# Design review: a minibinder against an expressed protein from Pelagomonadales

The target is an expressed protein from Pelagomonadales, and the chain shown may be only one domain of it.

Target sequence: MYHLDDDNRYIMVMGVGPEGSDGNYTSFAPFQIPIEYDYDVLDLKHIIQAQLGFDPDDINLRCAGDFRPDESKMGPIFGRWFKEGWHMQASVYPKGWKSALEKWREENSK

Starting binder, a minibinder: SEEEEDERLFNEAWEIAKKEDLKDVGLTPEEDKHMKELAYKFSKKIGIKSLRDLIMLIVNLIL

Here is the predicted structure of the unmutated complex.
């Protein structure tokens, strides 16, 4: 009998959502999504949209250290981590996001 | 103490993140100190205790 239960893979989604009508970025609690090897970033954005209401056109995802275009696939992005079932995370950022380092450098460039 | 363990774990995560994910950003010593302090405060506010999650927090905040 062949084992079938090792096909389950999950990705943790965390980060910051787009600005609401009040001008503040939307906070959300981290959550897990089940994923497949051939899911792309756009598939993730659609799942995030279903869960949180964020428009895929208003967010970017960073996976494995880099922002990834919509056509990037989960398997190739994570490689061994996907195959071995290691923890995987997708970080949500609104378009136009400035990191803490970017903000600090701007304040200290005077 | 529990605070010492939290600091030790965070320091480990910080050094890993610098080596693997932040090596190309060119942190000055002042930036390193300031960003590390900021990330540590944020990690305590959220209550993250996993080495992997701390590394991801650091990367998400800094980059």
């Amino acid at each position: 009998m062949y084992h079938l239960d090792d096909d389950n893979r999950y990705i943790m989604v965390m980060g910051v959502g787009p600005e609401g009508s009040d001008g503040n970025y939307t906070s959300f609690a981290p959550f897990q999504i089940p994923i497949e090897y051939d899911y792309d970033v756009l598939d993730l954005k659609h799942i995030i949209q279903a869960q949180l209401g964020f428009d895929p056109d208003d967010i970017n995802l960073r996976c494995a250290g880099d922002f990834r275009p919509d056509e990037s696939k989960m398997g190739p992005i994570f490689g061994r981590w996907f195959k071995e079932g290691w923890h995987m995370q997708a970080s949500v950022y609104p378009k136009g996001w400035k990191s803490a380092l970017e903000k600090w450098r701007e304040e200290n460039s005077k | 103490s529990e605070e010492e363990e939290d600091e030790r774990l965070f320091n480990e995560a910080w050094e890993i993140a610098k080596k693997e994910d932040l090596k190309d950003v060119g942190l000055t010593p002042e930036e390193d100190k300031h960003m590390k302090e900021l990330a540590y405060k944020f990690s305590k506010k959220i209550g993250i205790k996993s080495l992997r999650d701390l590394i991801m927090l650091i990367v998400n905040l800094i980059l």

Structures and outcomes alike are computed here: each binding result is a prediction drawn from a modelled complex of target and binder, and none was measured.

## 1. E31W

The first step was a single swap on binder helix 2, E31W. Its predicted binding was weakened relative to the working design, so the starting binder was kept.

In that binder, E31 lay against L101, W104 and R105 of the target and formed a salt bridge with R105. With tryptophan in its place, the model no longer settled on a trustworthy placement, so W31's own contacts can't be read. The likely reason is charge: tryptophan is large and aromatic, but it can't pair with the positive R105 as glutamate does.

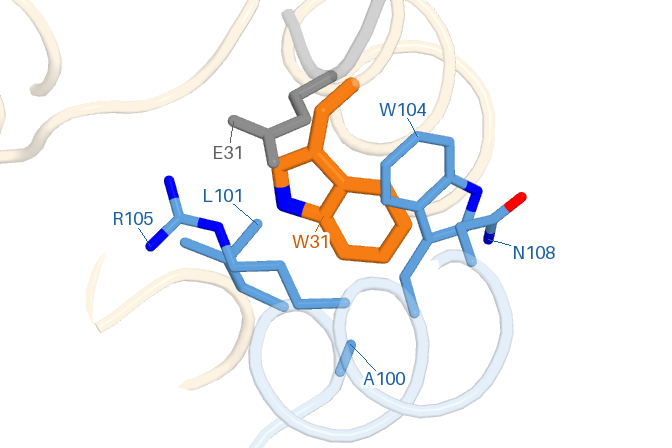
E31W laid onto the earlier design's pose, with the old side chain in gray, the new one in orange and target residues A100, L101, W104, R105 and N108 in blue. Here and below, any dashes link polar atoms that lie close in one sampled model; a bond that most other predictions lack is treated as absent in the text.

## 2. M56W/L63N

This step joined two swaps, M56W on helix 3 and L63N at the binder's C-terminal end. Against the target, the double variant was predicted to perform on par with the working design, which stayed as it was.

M56 had rested on Q89 of the target. W56 kept that contact and added M14, as a broad aromatic side chain plausibly could. At position 63, leucine had only grazed R62 and S99, and asparagine did the same. The pair was modelled together, so the level result doesn't show whether either swap helped or hurt by itself.

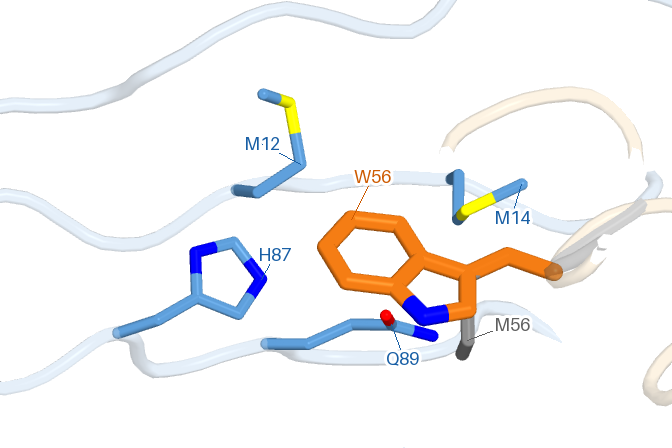
M56W, with the old binder laid onto the new pose and target residues M12, M14, H87 and Q89 drawn.

## 3. I48L

I48 sits in the loop between helices 2 and 3, and here it became leucine. Once I48L was considered, binding was expected to stay level with the working design, and the swap was not carried forward.

Neither isoleucine nor leucine held a steady contact with the target in these models. The one change appeared elsewhere, where binder R52 gained a hydrogen bond to target H87. Exchanging one greasy side chain for another of the same size, away from the target, would plausibly change little.

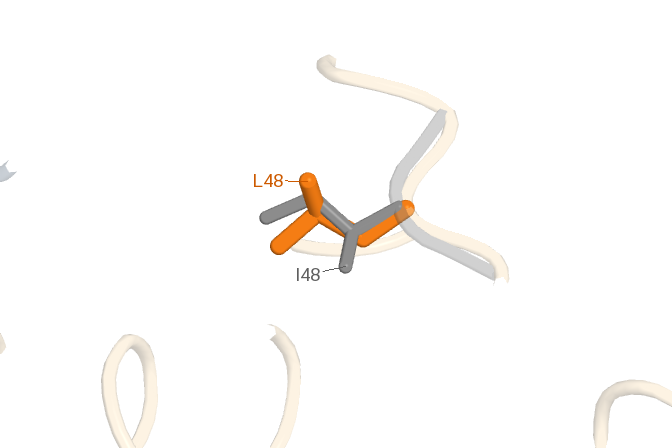
I48L, with the old binder laid onto the new pose; no target residue is close enough to be drawn.

## 4. L57Y

The next swap, L57Y, fell on helix 3. After it, the modelled affinity for the target was about the same, and the working design still had leucine at 57.

L57 had no steady contact with the target. The longer, aromatic Y57 reached M14, but only at its edge. So slight a touch probably adds little, which would fit the level prediction.

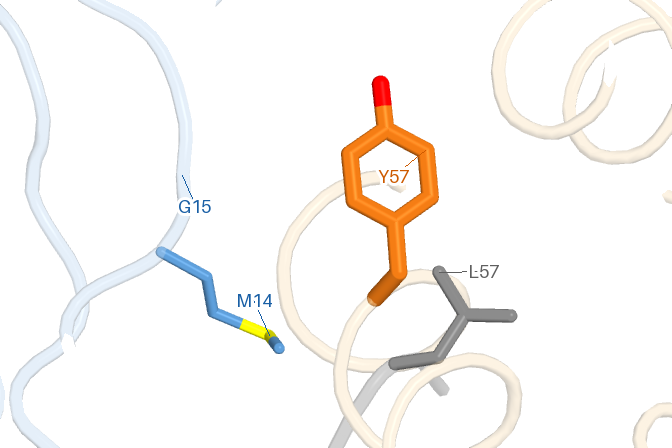
L57Y, with target residues M14 and G15 drawn.

## 5. E31W/H34I

Two helix 2 swaps came together in this step, E31W and H34I. The predicted binding call was weakened relative to the working design, and both were dropped.

E31 held the salt bridge to target R105, while H34 lay against W104 and hydrogen-bonded to it. The model gave no dependable placement for the double variant. Both replacements are uncharged and hydrophobic, so the R105 salt bridge and the H34 hydrogen bond could not be kept. E31W had already been predicted to weaken binding alone, so the share due to H34I remains unknown.

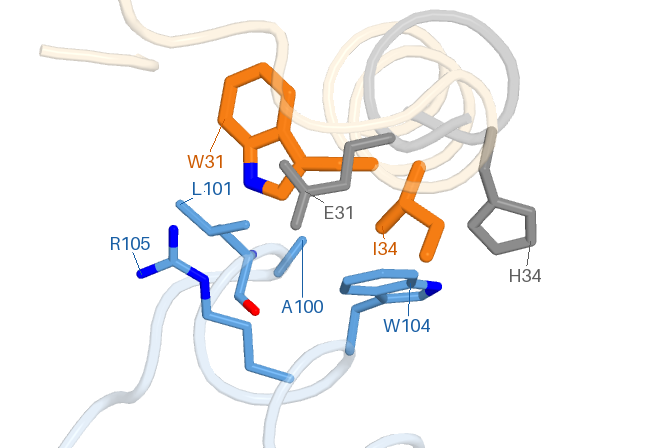
E31W and H34I, with target residues A100, L101, W104 and R105 drawn.

## 6. L61W/I62S

This step changed two neighbours near the end of helix 3, L61W and I62S. Against the target, the variant was predicted to perform worse than the working design, which was kept.

L61 rested on A100 and paired with it backbone to backbone. I62 packed against L101, and its backbone hydrogen-bonded to S99. With both residues changed, the interface could not be placed reliably. A plausible reading is that W61 was too bulky beside small A100, or that S62 was too small and polar to replace isoleucine against L101. The two were not separated.

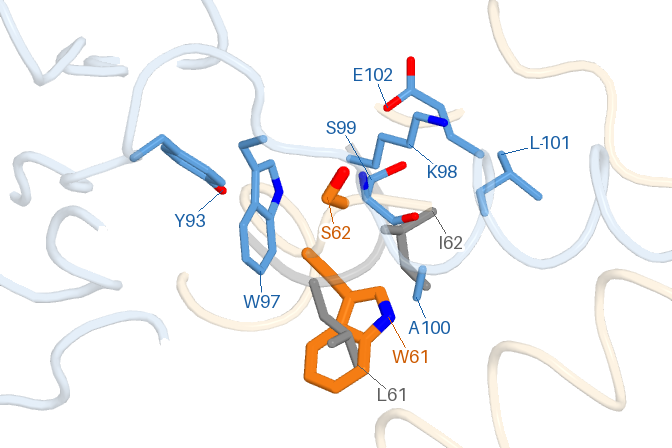
L61W and I62S laid onto the earlier design's pose, with target residues Y93, W97, K98, S99, A100, L101 and E102 drawn.

## 7. L27M

L27 lies in the loop just before helix 2, and this step made it methionine. Once L27M was considered, binding was expected to stay level with the working design, so leucine remained.

Both side chains packed against target L101. Leucine and methionine are both hydrophobic and similar in size, which probably explains why the exchange was tolerated. Binder M56 also picked up a contact with M14, without any predicted gain in binding.

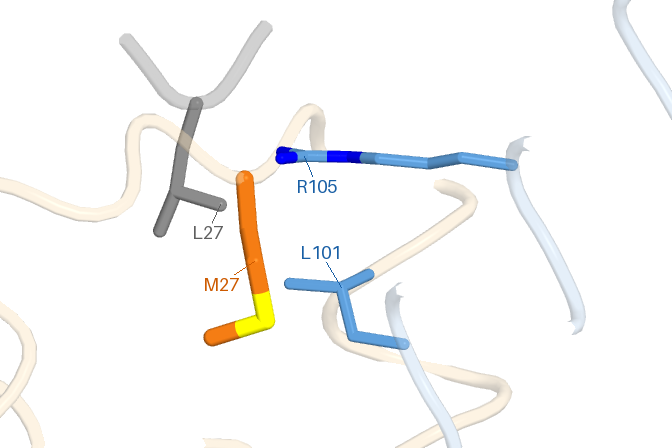
L27M, with target residues L101 and R105 drawn.

## 8. D53N

The helix 3 swap D53N removed a negative charge while keeping nearly the same size. After it, the modelled affinity was about the same, and D53 stayed in the working design.

D53 had lightly touched Q89 of the target; N53 lightly touched M14 instead. Elsewhere, I46 came to rest on S27 and M56 on M14. With no salt bridge at 53 to lose, the missing charge plausibly mattered little.

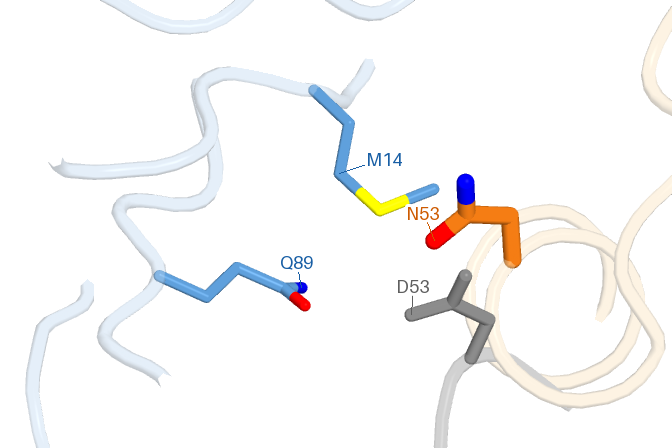
D53N, with target residues M14 and Q89 drawn.

## 9. E31L/L63F

Here E31L on helix 2 was joined to L63F at the C-terminal end. The predicted binding call was weakened relative to the working design, and neither swap was kept.

E31L took away the partner of target R105, and the variant had no reliable modelled pose. Leucine is smaller than the tryptophan of the first step but equally uncharged, so loss of the salt bridge remains the simplest inference. L63 had only brushed R62 and S99, and what phenylalanine did there can't be told apart from the change at 31.

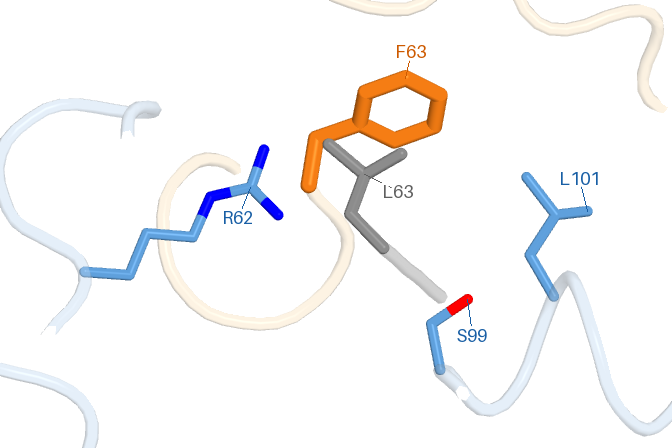
L63F, with target residues R62, S99 and L101 drawn.

## 10. E31I/R52V

This step paired E31I on helix 2 with R52V on helix 3. Against the target, the variant was predicted to perform worse than the working design, which carried on unchanged.

Isoleucine, like the other replacements at 31, can't form a salt bridge with R105. R52 had packed along target H87, and valine is shorter and uncharged. Again the model offered no confident arrangement. The lost charge at 31 is a likely contributor, but the effect of R52V was not isolated.

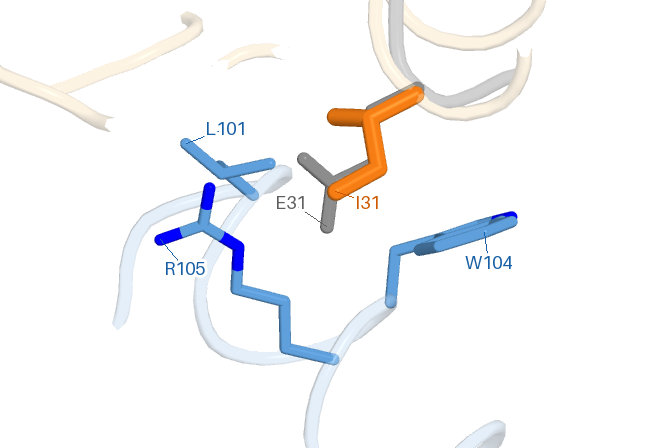
E31I laid onto the earlier design's pose, with target residues L101, W104 and R105 drawn.

## 11. E30Q

E30, next to E31 on helix 2, became glutamine. Once E30Q was considered, binding was expected to stay level with the working design, and glutamate was retained.

Both E30 and Q30 packed against W104 of the target. They are nearly the same size, and W104 carries no charge for glutamate to pair with, so the neutral version plausibly serves as well. I46 also gained a contact with S27, and M56 one with M14.

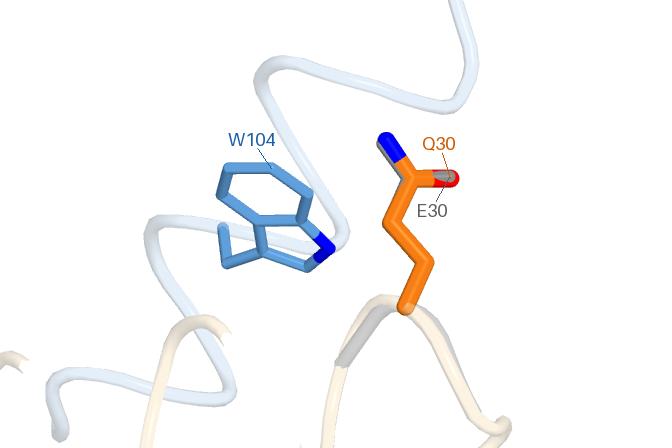
E30Q, with the old binder laid onto the new pose and target residue W104 drawn.

## 12. F42E

F42, further along helix 2, was exchanged for glutamate. After F42E, the predicted affinity for the target was higher, and the swap entered the working design.

F42 had made no steady contact with the target. E42 formed a hydrogen bond to S27, something a phenylalanine side chain can't do in that way. This new polar contact may account for the gain, though M56 also moved onto M14 in the same model.

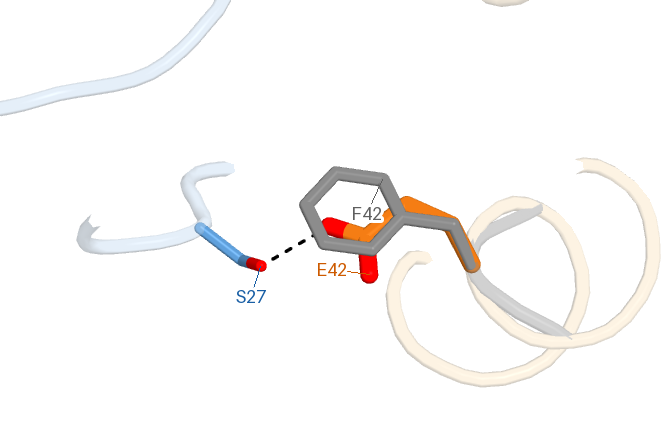
F42E, with the old binder laid onto the new pose and target residue S27 drawn.

## 13. I46M

Near the end of helix 2, I46 was replaced by methionine. For I46M the predicted binding call was far weaker than for the working design, so isoleucine stayed.

I46 had rested on target S27 and A29. M46 is also hydrophobic, yet no trustworthy pose emerged for the variant. The inference is one of shape: this spot seems to suit the compact, branched isoleucine better than a longer, flexible chain.

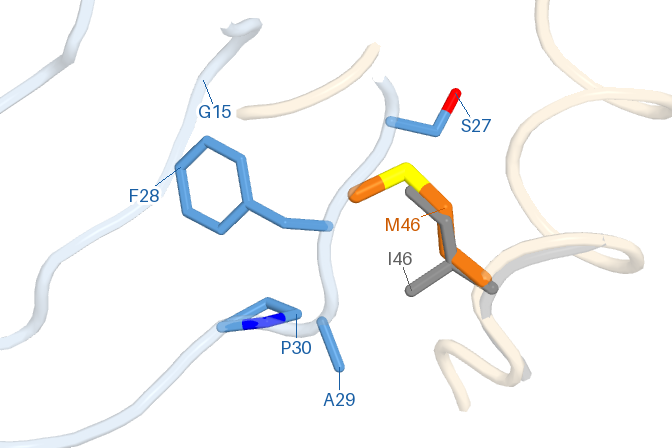
I46M laid onto the earlier design's pose, with target residues G15, S27, F28, A29 and P30 drawn.

## 14. M56W

M56W returned, this time alone and on the design carrying E42. Against the target, the variant was predicted to perform better than the working design, and W56 was carried forward.

M56 had touched M14 and Q89. W56 covered M12, V13, M14 and Q89 and hydrogen-bonded to S91, while D53 gained a contact with M14. The wide aromatic surface, with a polar group able to hydrogen-bond, probably suits this strand. The level result in step 2 came with L63N alongside and F42 still present, so either difference may matter.

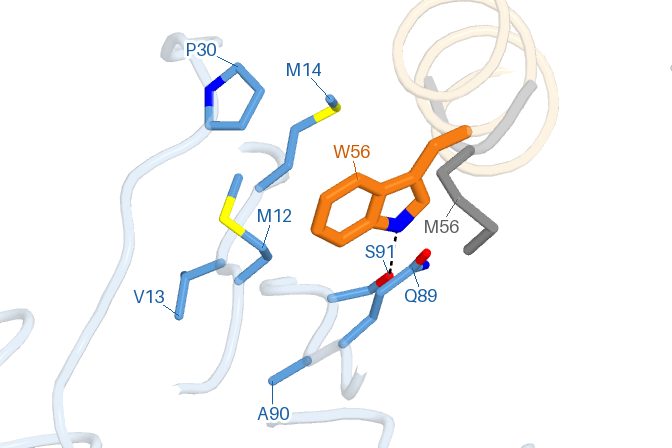
M56W, with target residues M12, V13, M14, P30, Q89, A90 and S91 drawn.

## 15. L63N

L63N was now modelled by itself on the design carrying E42 and W56. Once it was considered, binding was expected to decrease relative to the working design, so L63 remained.

Leucine and asparagine both made only marginal contact with S99 of the target. The listed contacts therefore don't explain the drop. It does leave open that L63N held back the pair in step 2.

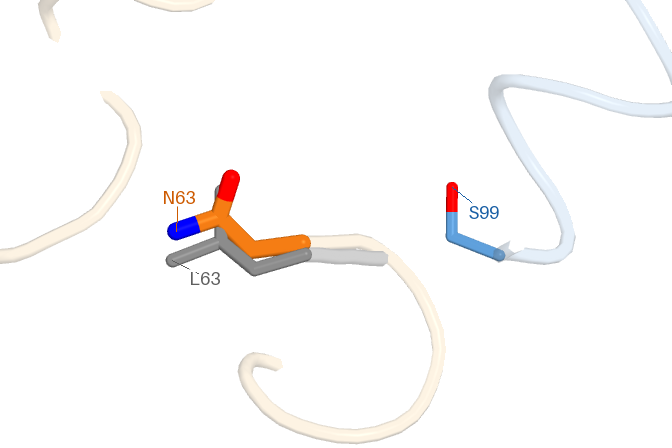
L63N, with target residue S99 drawn.

## 16. I46Y

Position 46 changed again, this time to tyrosine. After I46Y, the modelled affinity for the target was far lower, and I46 was kept.

I46 had packed on S27 and F28. Y46 held no steady contact with the target, and other contacts went too: E42's hydrogen bond to S27, D53 on M14 and W56 on M12. Tyrosine is bulkier than isoleucine and, like methionine, longer, so a limit on side-chain size or length here fits both variants.

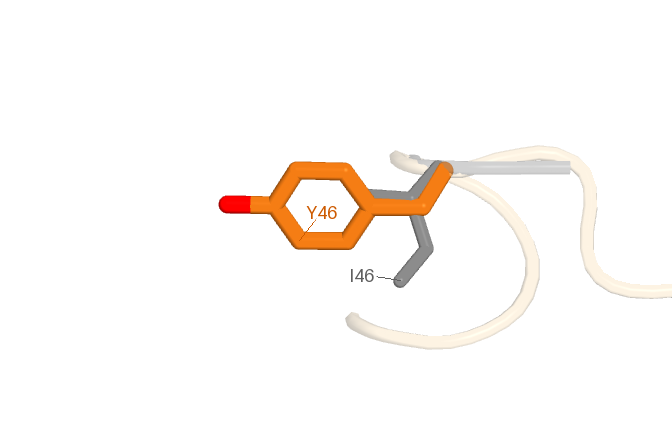
I46Y, with the old binder laid onto the new pose; no target residue is close enough to be drawn.

## 17. I48L/L57Y

Two earlier swaps came back together, I48L in the loop and L57Y on helix 3. The predicted binding call was far improved relative to the working design, and both were taken in.

I48 had touched M14; L48 reached M14, A29 and P30. L57 had only skimmed M14, whereas Y57 packed on M14 and V16. N60 also gained S91, L61 gained V16, and the backbone of L63 hydrogen-bonded to R62. E42's hydrogen bond to S27 and D53's contact with M14 were lost. Broader hydrophobic contact is the likely reason. Each swap had been level alone on the starting binder, so the gain may depend on the pair, on E42 and W56, or on both.

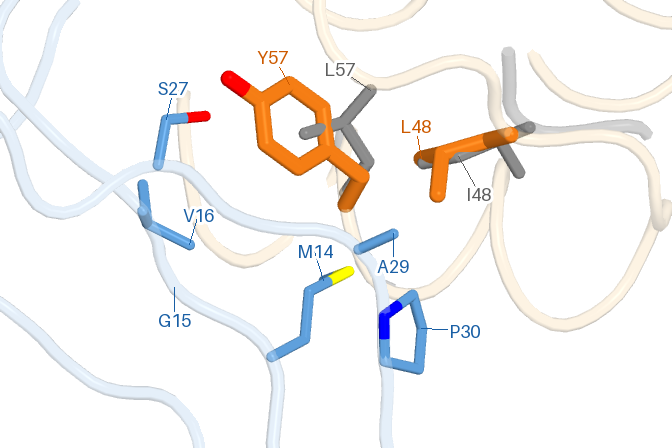
I48L and L57Y, with target residues M14, G15, V16, S27, A29 and P30 drawn.

## The design that came out ahead

The best design overall carries F42E, M56W, I48L and L57Y, and its predicted binding is far better than that of the starting binder.

Final binder: SEEEEDERLFNEAWEIAKKEDLKDVGLTPEEDKHMKELAYKESKKIGLKSLRDLIWYIVNLIL

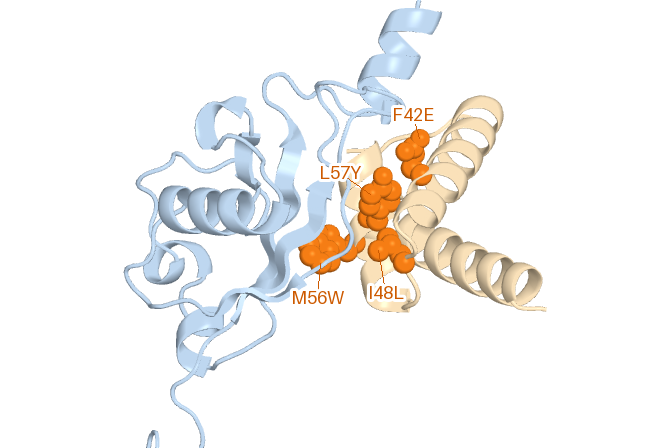
The whole final complex, with the target in pale blue, the binder in pale orange and the side chains that differ from the start as orange spheres.

## What this target wants from a binder

The predictions favor a negative side chain at 31, facing R105 beside L101 and W104. Every variant without it was predicted to be weaker, although only E31W was modelled alone. Position 30 is more forgiving: glutamate or glutamine can lie against W104. Position 27 needs a hydrophobic side chain for L101, and leucine and methionine serve equally.

Around S27, F28 and A29, the predictions favor isoleucine at 46 and speak strongly against methionine or tyrosine. Glutamate at 42 was favored over phenylalanine, but its hydrogen bond to S27 is absent from the final model, where it sits near the like-charged E19. That position may have room for improvement.

Along the strand from M12 to V16, broad hydrophobic and aromatic surface is favored: tryptophan at 56, then leucine at 48 and tyrosine at 57 as a pair. At the end of helix 3, L61 and I62 are best left alone, since changing both was predicted to weaken binding. N60, never varied, hydrogen-bonds to R62, S91 and Y93 in the final model and is worth keeping. L63 is favored over asparagine, for reasons the contacts don't show. The separate effects of changing H34 or R52 remain open.